Student: A tryptophan on a helix marks this site on the target, a UspA-family nucleotide-binding universal stress protein from Propionibacteriales. The binder is an antibody Fv, numbered sequentially along each chain.

Target: MRLAVWVTEGTWPATIDAARDLIGDDQAEVMLIHVLEAGRPPREGFGSLMGRGRVRRSEEQLHQWSEEAAQQMLDQAAERLGRPATVRLETGFPERIVTAVADEVDYLVIGRDGDRSRLGPHSLGKHTRFVVDHAPCRVLLIWPGDVPSSGSLPPPPPDR

Starting binder: VH: QVQLVQSGAEVKKPGASVKVSCKASGYTFTMYFINWVRQAPGQGLEWMGDIFPSNGKTQYDKKFQGRVTMTRDTSISTAYMELSRLRSDDTAVYYCARERPNPELLTGMDVWGQGTTVTVSS VL: DIQMTQSPSFLSASVGDRVTITCRASQGIEKYLAWYQQKPEKAPKRLIYAASSLASGVPSRFSGSGSGTEFTLTISSLQPEDFATYYCQQIVDEPVTFGQGTKLEIK

Structure prediction before any mutation:
Amino acid sequence: MRLAVWVTEGTWPATIDAARDLIGDDQAEVMLIHVLEAGRPPREGFGSLMGRGRVRRSEEQLHQWSEEAAQQMLDQAAERLGRPATVRLETGFPERIVTAVADEVDYLVIGRDGDRSRLGPHSLGKHTRFVVDHAPCRVLLIWPGDVPSSGSLPPPPPDR
Amino acid sequence: QVQLVQSGAEVKKPGASVKVSCKASGYTFTMYFINWVRQAPGQGLEWMGDIFPSNGKTQYDKKFQGRVTMTRDTSISTAYMELSRLRSDDTAVYYCARERPNPELLTGMDVWGQGTTVTVSS
Amino acid sequence: DIQMTQSPSFLSASVGDRVTITCRASQGIEKYLAWYQQKPEKAPKRLIYAASSLASGVPSRFSGSGSGTEFTLTISSLQPEDFATYYCQQIVDEPVTFGQGTKLEIK
Repeated sequence: MRLAVWVTEGTWPATIDAARDLIGDDQAEVMLIHVLEAGRPPREGFGSLMGRGRVRRSEEQLHQWSEEAAQQMLDQAAERLGRPATVRLETGFPERIVTAVADEVDYLVIGRDGDRSRLGPHSLGKHTRFVVDHAPCRVLLIWPGDVPSSGSLPPPPPDR
Repeated sequence: QVQLVQSGAEVKKPGASVKVSCKASGYTFTMYFINWVRQAPGQGLEWMGDIFPSNGKTQYDKKFQGRVTMTRDTSISTAYMELSRLRSDDTAVYYCARERPNPELLTGMDVWGQGTTVTVSS
Repeated sequence: DIQMTQSPSFLSASVGDRVTITCRASQGIEKYLAWYQQKPEKAPKRLIYAASSLASGVPSRFSGSGSGTEFTLTISSLQPEDFATYYCQQIVDEPVTFGQGTKLEIK
């Protein structure tokens, strides 16, 4: 069984636990992946702010700290999984990278990262919805906490 | 749901210290800055400093340097702000607020705690 | 320190009015300005970041513009729930600084 877990903020303890439950005692190749989102390619420094001396943080420092924090999260996820896994930290467009990873595995484990107070389509973030719709593998979609009651169902969308 | 929940109201005497907690949930605590901002009664917002929970690095406004300490406990996703040698003009609501470390775009403070009222009176 | 100055300090307007609040920075901050709304006894809520980007869940009647030292927040059609105090903020330089606030009252 080849399995990928999309490790995201606020969801990963649940998706890791679900991955462990899915695998059970079976042999598995597990990949833990996190994607640092980039709206456009990173650039060196804040050009017009260069040389001000009181700029809070350089762009390079922000990038480095973000990578270090993400790696720490992945390391915590790997520890929680409690079995060997490949850890992969990427920077780019989450929907493209995770969809490509889905082509390499049998299962992709994803957490609901949107509005988790109600049932419905807003329970998924934009990138997550894209991956759920386009992943060329089996998808295990997890509520990271308590599942909202059926009373929270939104009305059906209008005919259009 | 992303949430910052702060400790309850405090009443202190001048010269004492106060330590306010800010518990994060619904996101990975170590991946966002935590800022501390206060607001005296009827006044505007005043930034005190920030911490990056992953590495514990801090920045403080010079007005608070030497009196403020910002810390965190990553095992319970909680940030702390301690202000010492309290004066009556430290009476304020103290907020924690998270900030995404976006290297391309500084986005400000997207989620705020509910605030902690600290009253300093004799 | 970068001083942020808002104008006006108080503004009274009717439901449906177009409202504009200005913010001036004492030195250039490019587009790195945020706007916040604060209702009485509540935490601030981010409306706008990067001068013109609308925060998630914020109604489209709110918009921001400007760069460098001059910025505006516009409410295109004022609603009763927009009664609040509005703050601008720069986050580029240490220390982070806020404008003094603009209290918006609905007639």

Tutor: Every structure and binding outcome here is computed rather than measured. Each mutant is compared with the parent sequence, meaning the best design so far.

Student: What does heavy-chain Phe33 to Leu do to affinity?

Tutor: It reduces predicted affinity. This CDR-H1 ring rests against target Arg57, Leu62 and Trp65, and with leucine the antibody cannot be placed reliably. The smaller side chain probably covers that surface less well.

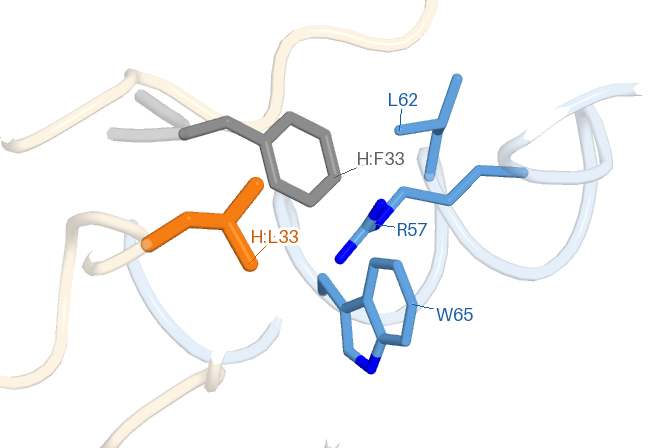
Heavy-chain Phe33 to Leu, with the old side chain gray, the new one orange, and target Arg57, Leu62 and Trp65 blue. Here and below, any dashes link polar atoms that lie close in one sampled model; only those that persist from model to model count as bonds in the text.

Student: If the binder carried light-chain Glu94 to Asp, would binding get stronger?

Tutor: No, predicted binding stays about the same. This CDR-L3 residue loses its packing against target Arg56 but keeps its backbone hydrogen bond to target Arg54, which needs no particular side-chain length.

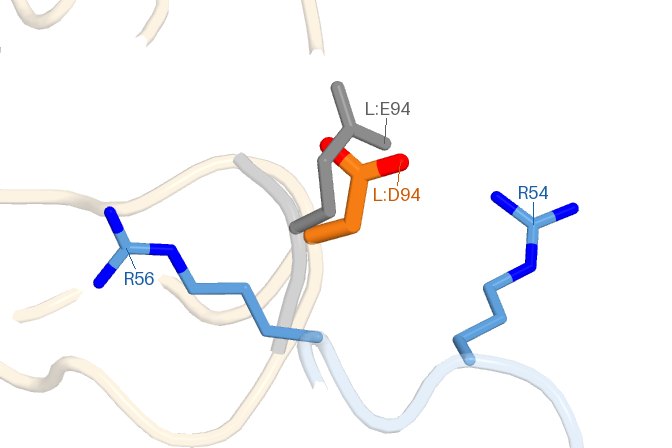
Light-chain Glu94 to Asp, beside target Arg54 and Arg56.

Student: True or false: light-chain Tyr32 to Phe favors binding.

Tutor: False; modelled binding is essentially unaffected. The CDR-L1 ring stays against target Leu49 and trades target Phe46 for Gly45, so its hydroxyl seems dispensable.

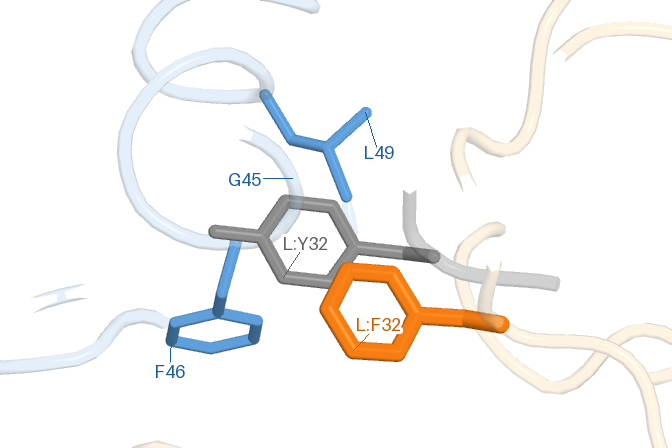
Light-chain Tyr32 to Phe, with target Gly45, Phe46 and Leu49.

Student: Does light-chain Ile91 to Ser disrupt association?

Tutor: No, predicted association is much the same. Either residue at this CDR-L3 position only grazes target Arg56. Elsewhere, heavy-chain Leu106 leaves target Phe46 and light-chain Glu30 stops packing against target Leu49, at no evident cost.

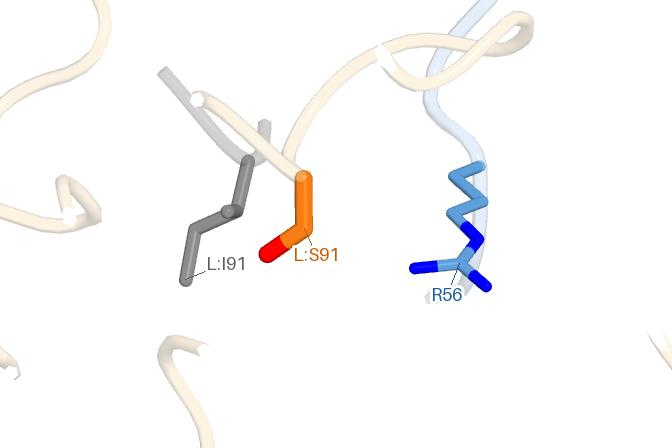
Light-chain Ile91 to Ser, near target Arg56.

Student: If heavy-chain Phe52 to Asn were the only difference, would binding remain the same?

Tutor: No, it is predicted to fall sharply. In CDR-H2, Phe52 lies against Trp65 and Ala69 on the target helix, while the mutant has no dependable bound structure. A small polar amide is probably a poor substitute for a ring on this nonpolar patch.

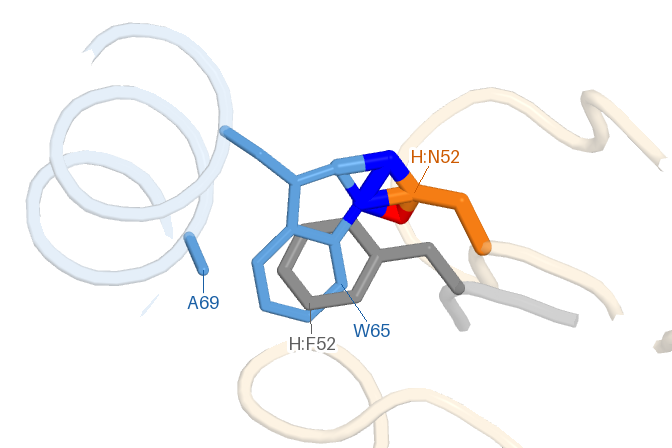
Heavy-chain Phe52 to Asn, with target Trp65 and Ala69.

Student: How does heavy-chain Tyr27 to Phe affect affinity?

Tutor: It lowers computed affinity and leaves the binding position uncertain. This CDR-H1 tyrosine only brushes target Glu9 and Gly10, so its contacts do not explain the loss. Its hydroxyl may help shape the loop.

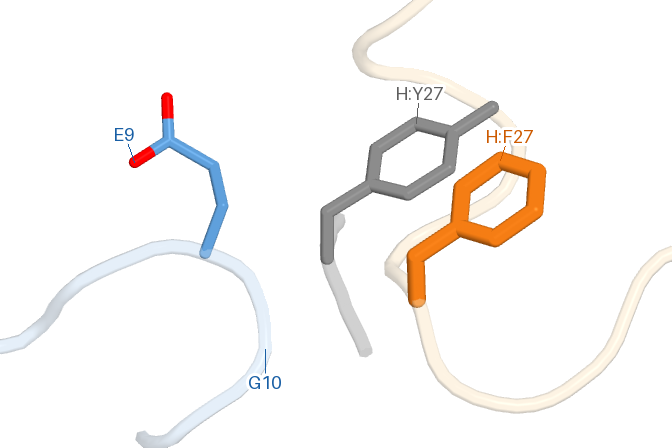
Heavy-chain Tyr27 to Phe, near target Glu9 and Gly10.

Student: Would heavy-chain Tyr27 to Asn together with light-chain Gly28 to Trp strengthen binding?

Tutor: No, it is predicted to weaken, and no trustworthy complex emerges. The heavy chain again loses its tyrosine, while tryptophan adds bulk where the CDR-L1 backbone hydrogen-bonds to target Arg52. Either replacement could be responsible.

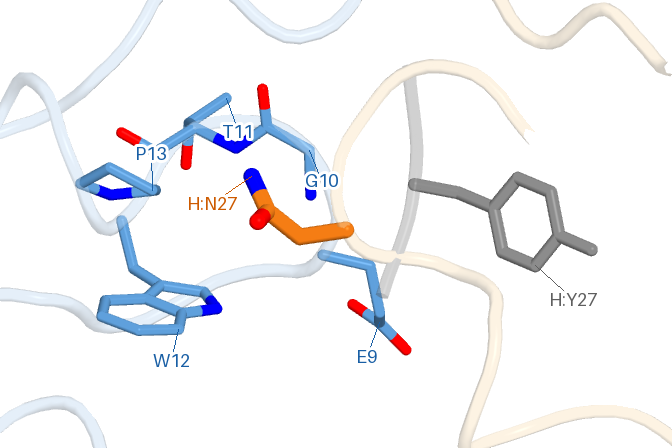
Heavy-chain Tyr27 to Asn, with the mutant laid onto the earlier design's pose beside target Glu9, Gly10 and Trp12.

Student: True or false: heavy-chain Lys57 to Thr favors binding.

Tutor: False; it disfavors binding in the prediction. Both residues touch target Trp65 from CDR-H2, and heavy-chain Glu104 even gains contact with target Ala38, so the contacts give no clear reason. Perhaps lysine's long carbon chain covers the indole better.

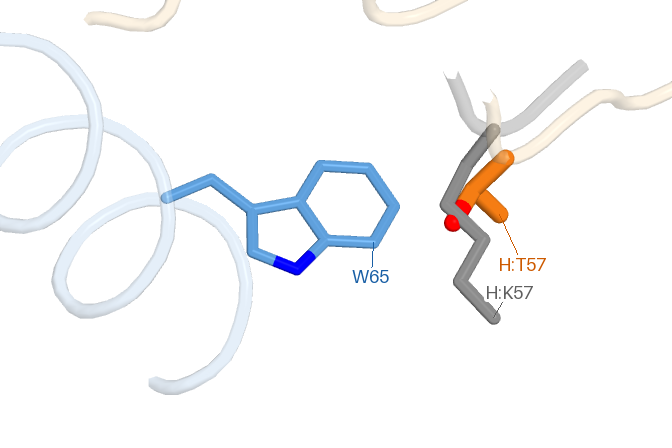
Heavy-chain Lys57 to Thr, beside target Trp65.

Student: Does heavy-chain Pro101 to Leu disrupt association?

Tutor: No, predicted association is greatly promoted, and this mutant becomes the parent sequence. The CDR-H3 proline offers a backbone hydrogen bond to target Ser66, whereas leucine nestles against target Leu62, Trp65 and Ser66. Burying more of that nonpolar helix face probably explains the gain. Hydrogen bonds also appear from the heavy-chain Thr28 backbone to target Glu9 and from heavy-chain Thr30 to target Gln76.

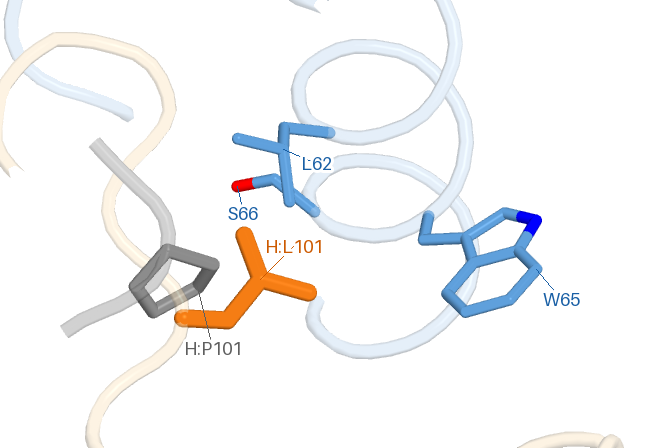
Heavy-chain Pro101 to Leu, with target Leu62, Trp65 and Ser66.

Student: If light-chain Gly28 to Leu and Lys31 to Leu were the only differences from this parent sequence, would binding remain the same?

Tutor: No, modelled binding decreases. In CDR-L1, position 28 loses its backbone hydrogen bond to target Arg52, and position 31, previously without a steady partner, merely skims target Glu44. Despite some new packing elsewhere, the heavy-chain Thr28 and Thr30 bonds just described disappear, as does a salt bridge from heavy-chain Glu99 to target Arg57. Neither replacement can be blamed alone.

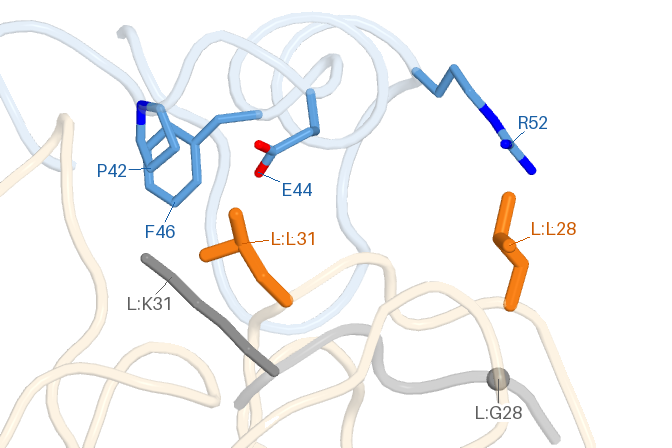
Light-chain Gly28 to Leu and Lys31 to Leu, with target Pro42, Glu44, Phe46 and Arg52.

Student: What do heavy-chain Glu99 to Leu and Leu105 to Ile together do to affinity?

Tutor: They raise predicted affinity, and both CDR-H3 replacements join the parent sequence. Position 99 gives up salt bridges to target Arg56 and Arg57 and keeps no lasting contact. Position 105, previously unengaged, now meets target Glu37 and Gly39. The antibody shifts, with heavy-chain Thr28 bonding to the backbone of target Glu9. The new fit may outweigh the lost charge pairs, but the credit cannot be divided.

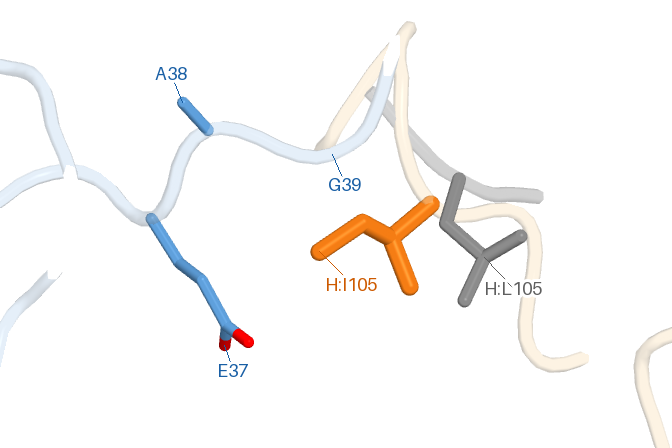
Heavy-chain Leu105 to Ile, with the old binder laid onto the new pose beside target Glu37, Ala38 and Gly39.

Student: If the binder carried light-chain Asp93 to Lys, would binding get stronger?

Tutor: No, it is expected to stay about the same, so aspartate remains. This CDR-L3 residue swaps faint contact with target Arg52 for faint contact with target Glu44, Gly45 and Met50, probably too little for charge to matter. New hydrogen bonds from light-chain Glu30 and Tyr32 to the target backbone bring no clear benefit.

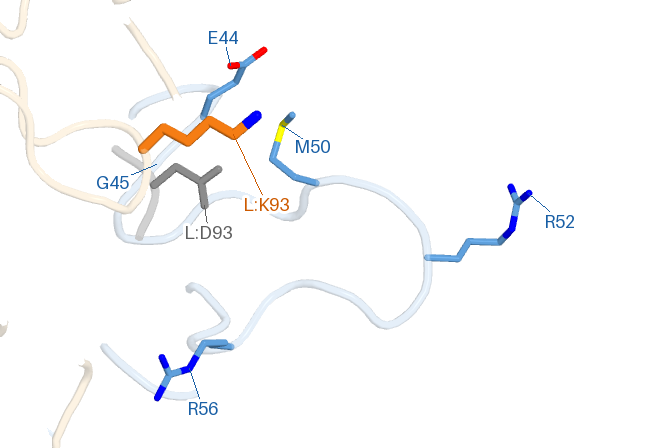
Light-chain Asp93 to Lys, with target Glu44, Gly45, Met50 and Arg52.

Student: True or false: heavy-chain Ser54 to His favors binding.

Tutor: True, by prediction, and histidine enters the parent sequence. Like serine, it touches target Ala69 and hydrogen-bonds to target Gln72, but it also packs against target Glu68 and Gln72 as the pose shifts. A polar ring in CDR-H2 seems to suit this more polar stretch of helix.

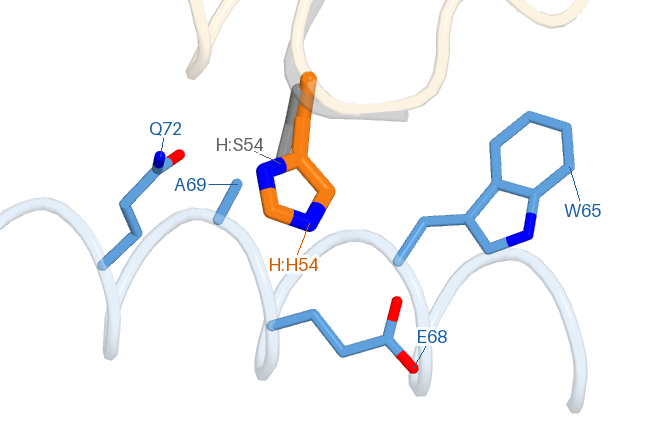
Heavy-chain Ser54 to His, with target Trp65, Glu68, Ala69 and Gln72.

Student: Do heavy-chain Met31 to Ser and His54 to Gly disrupt association?

Tutor: Yes, predicted association is severely disrupted, with no reliable bound arrangement. Met31 in CDR-H1 spans target Glu9, Ala69, Ala70 and Met73, while His54 covers target Glu68, Ala69 and Gln72. Shrinking both presumably strips packing from the helix, though their separate shares are unknown.

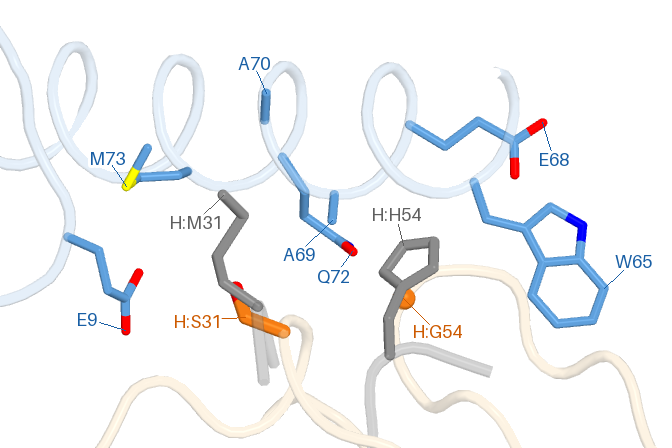
Heavy-chain Met31 to Ser and His54 to Gly, with target Glu9, Glu68, Ala69, Ala70, Gln72 and Met73.

Student: Which design comes out best, and what does this target want?

Tutor: The best carries heavy-chain Ser54 to His, Glu99 to Leu, Pro101 to Leu and Leu105 to Ile. Its complex is confidently modelled, and its predicted binding is far better than the starting binder's.

Best design: VH: QVQLVQSGAEVKKPGASVKVSCKASGYTFTMYFINWVRQAPGQGLEWMGDIFPHNGKTQYDKKFQGRVTMTRDTSISTAYMELSRLRSDDTAVYYCARLRLNPEILTGMDVWGQGTTVTVSS VL: DIQMTQSPSFLSASVGDRVTITCRASQGIEKYLAWYQQKPEKAPKRLIYAASSLASGVPSRFSGSGSGTEFTLTISSLQPEDFATYYCQQIVDEPVTFGQGTKLEIK

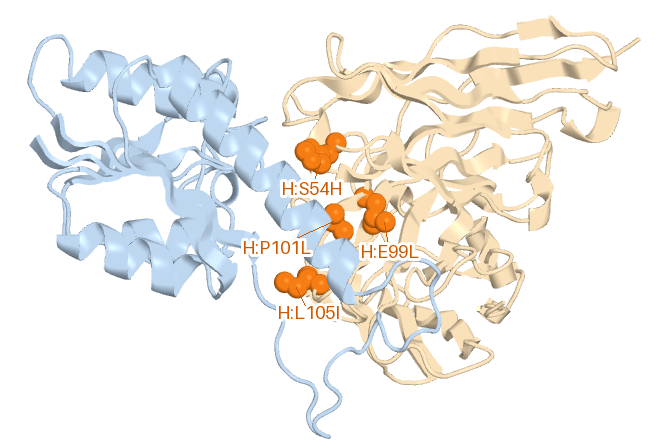
The whole final complex, with the target pale blue, the binder pale orange and side chains that differ from the start as orange spheres.

Tutor: The predictions favor a heavy chain that covers the target helix around Trp65. That means aromatic rings at heavy-chain positions 33 and 52, leucine at 101, lysine over threonine at 57, and a histidine at 54 that both packs and hydrogen-bonds. Heavy-chain Met31 and the Leu99 and Ile105 pair are also favored, though that evidence comes from combined replacements.

They argue against shrinking the side chains on that helix, replacing heavy-chain Tyr27, or using either combination that enlarges light-chain Gly28. The single replacements at light-chain positions 32, 91, 93 and 94 change predicted binding little, suggesting that the heavy chain carries this interface.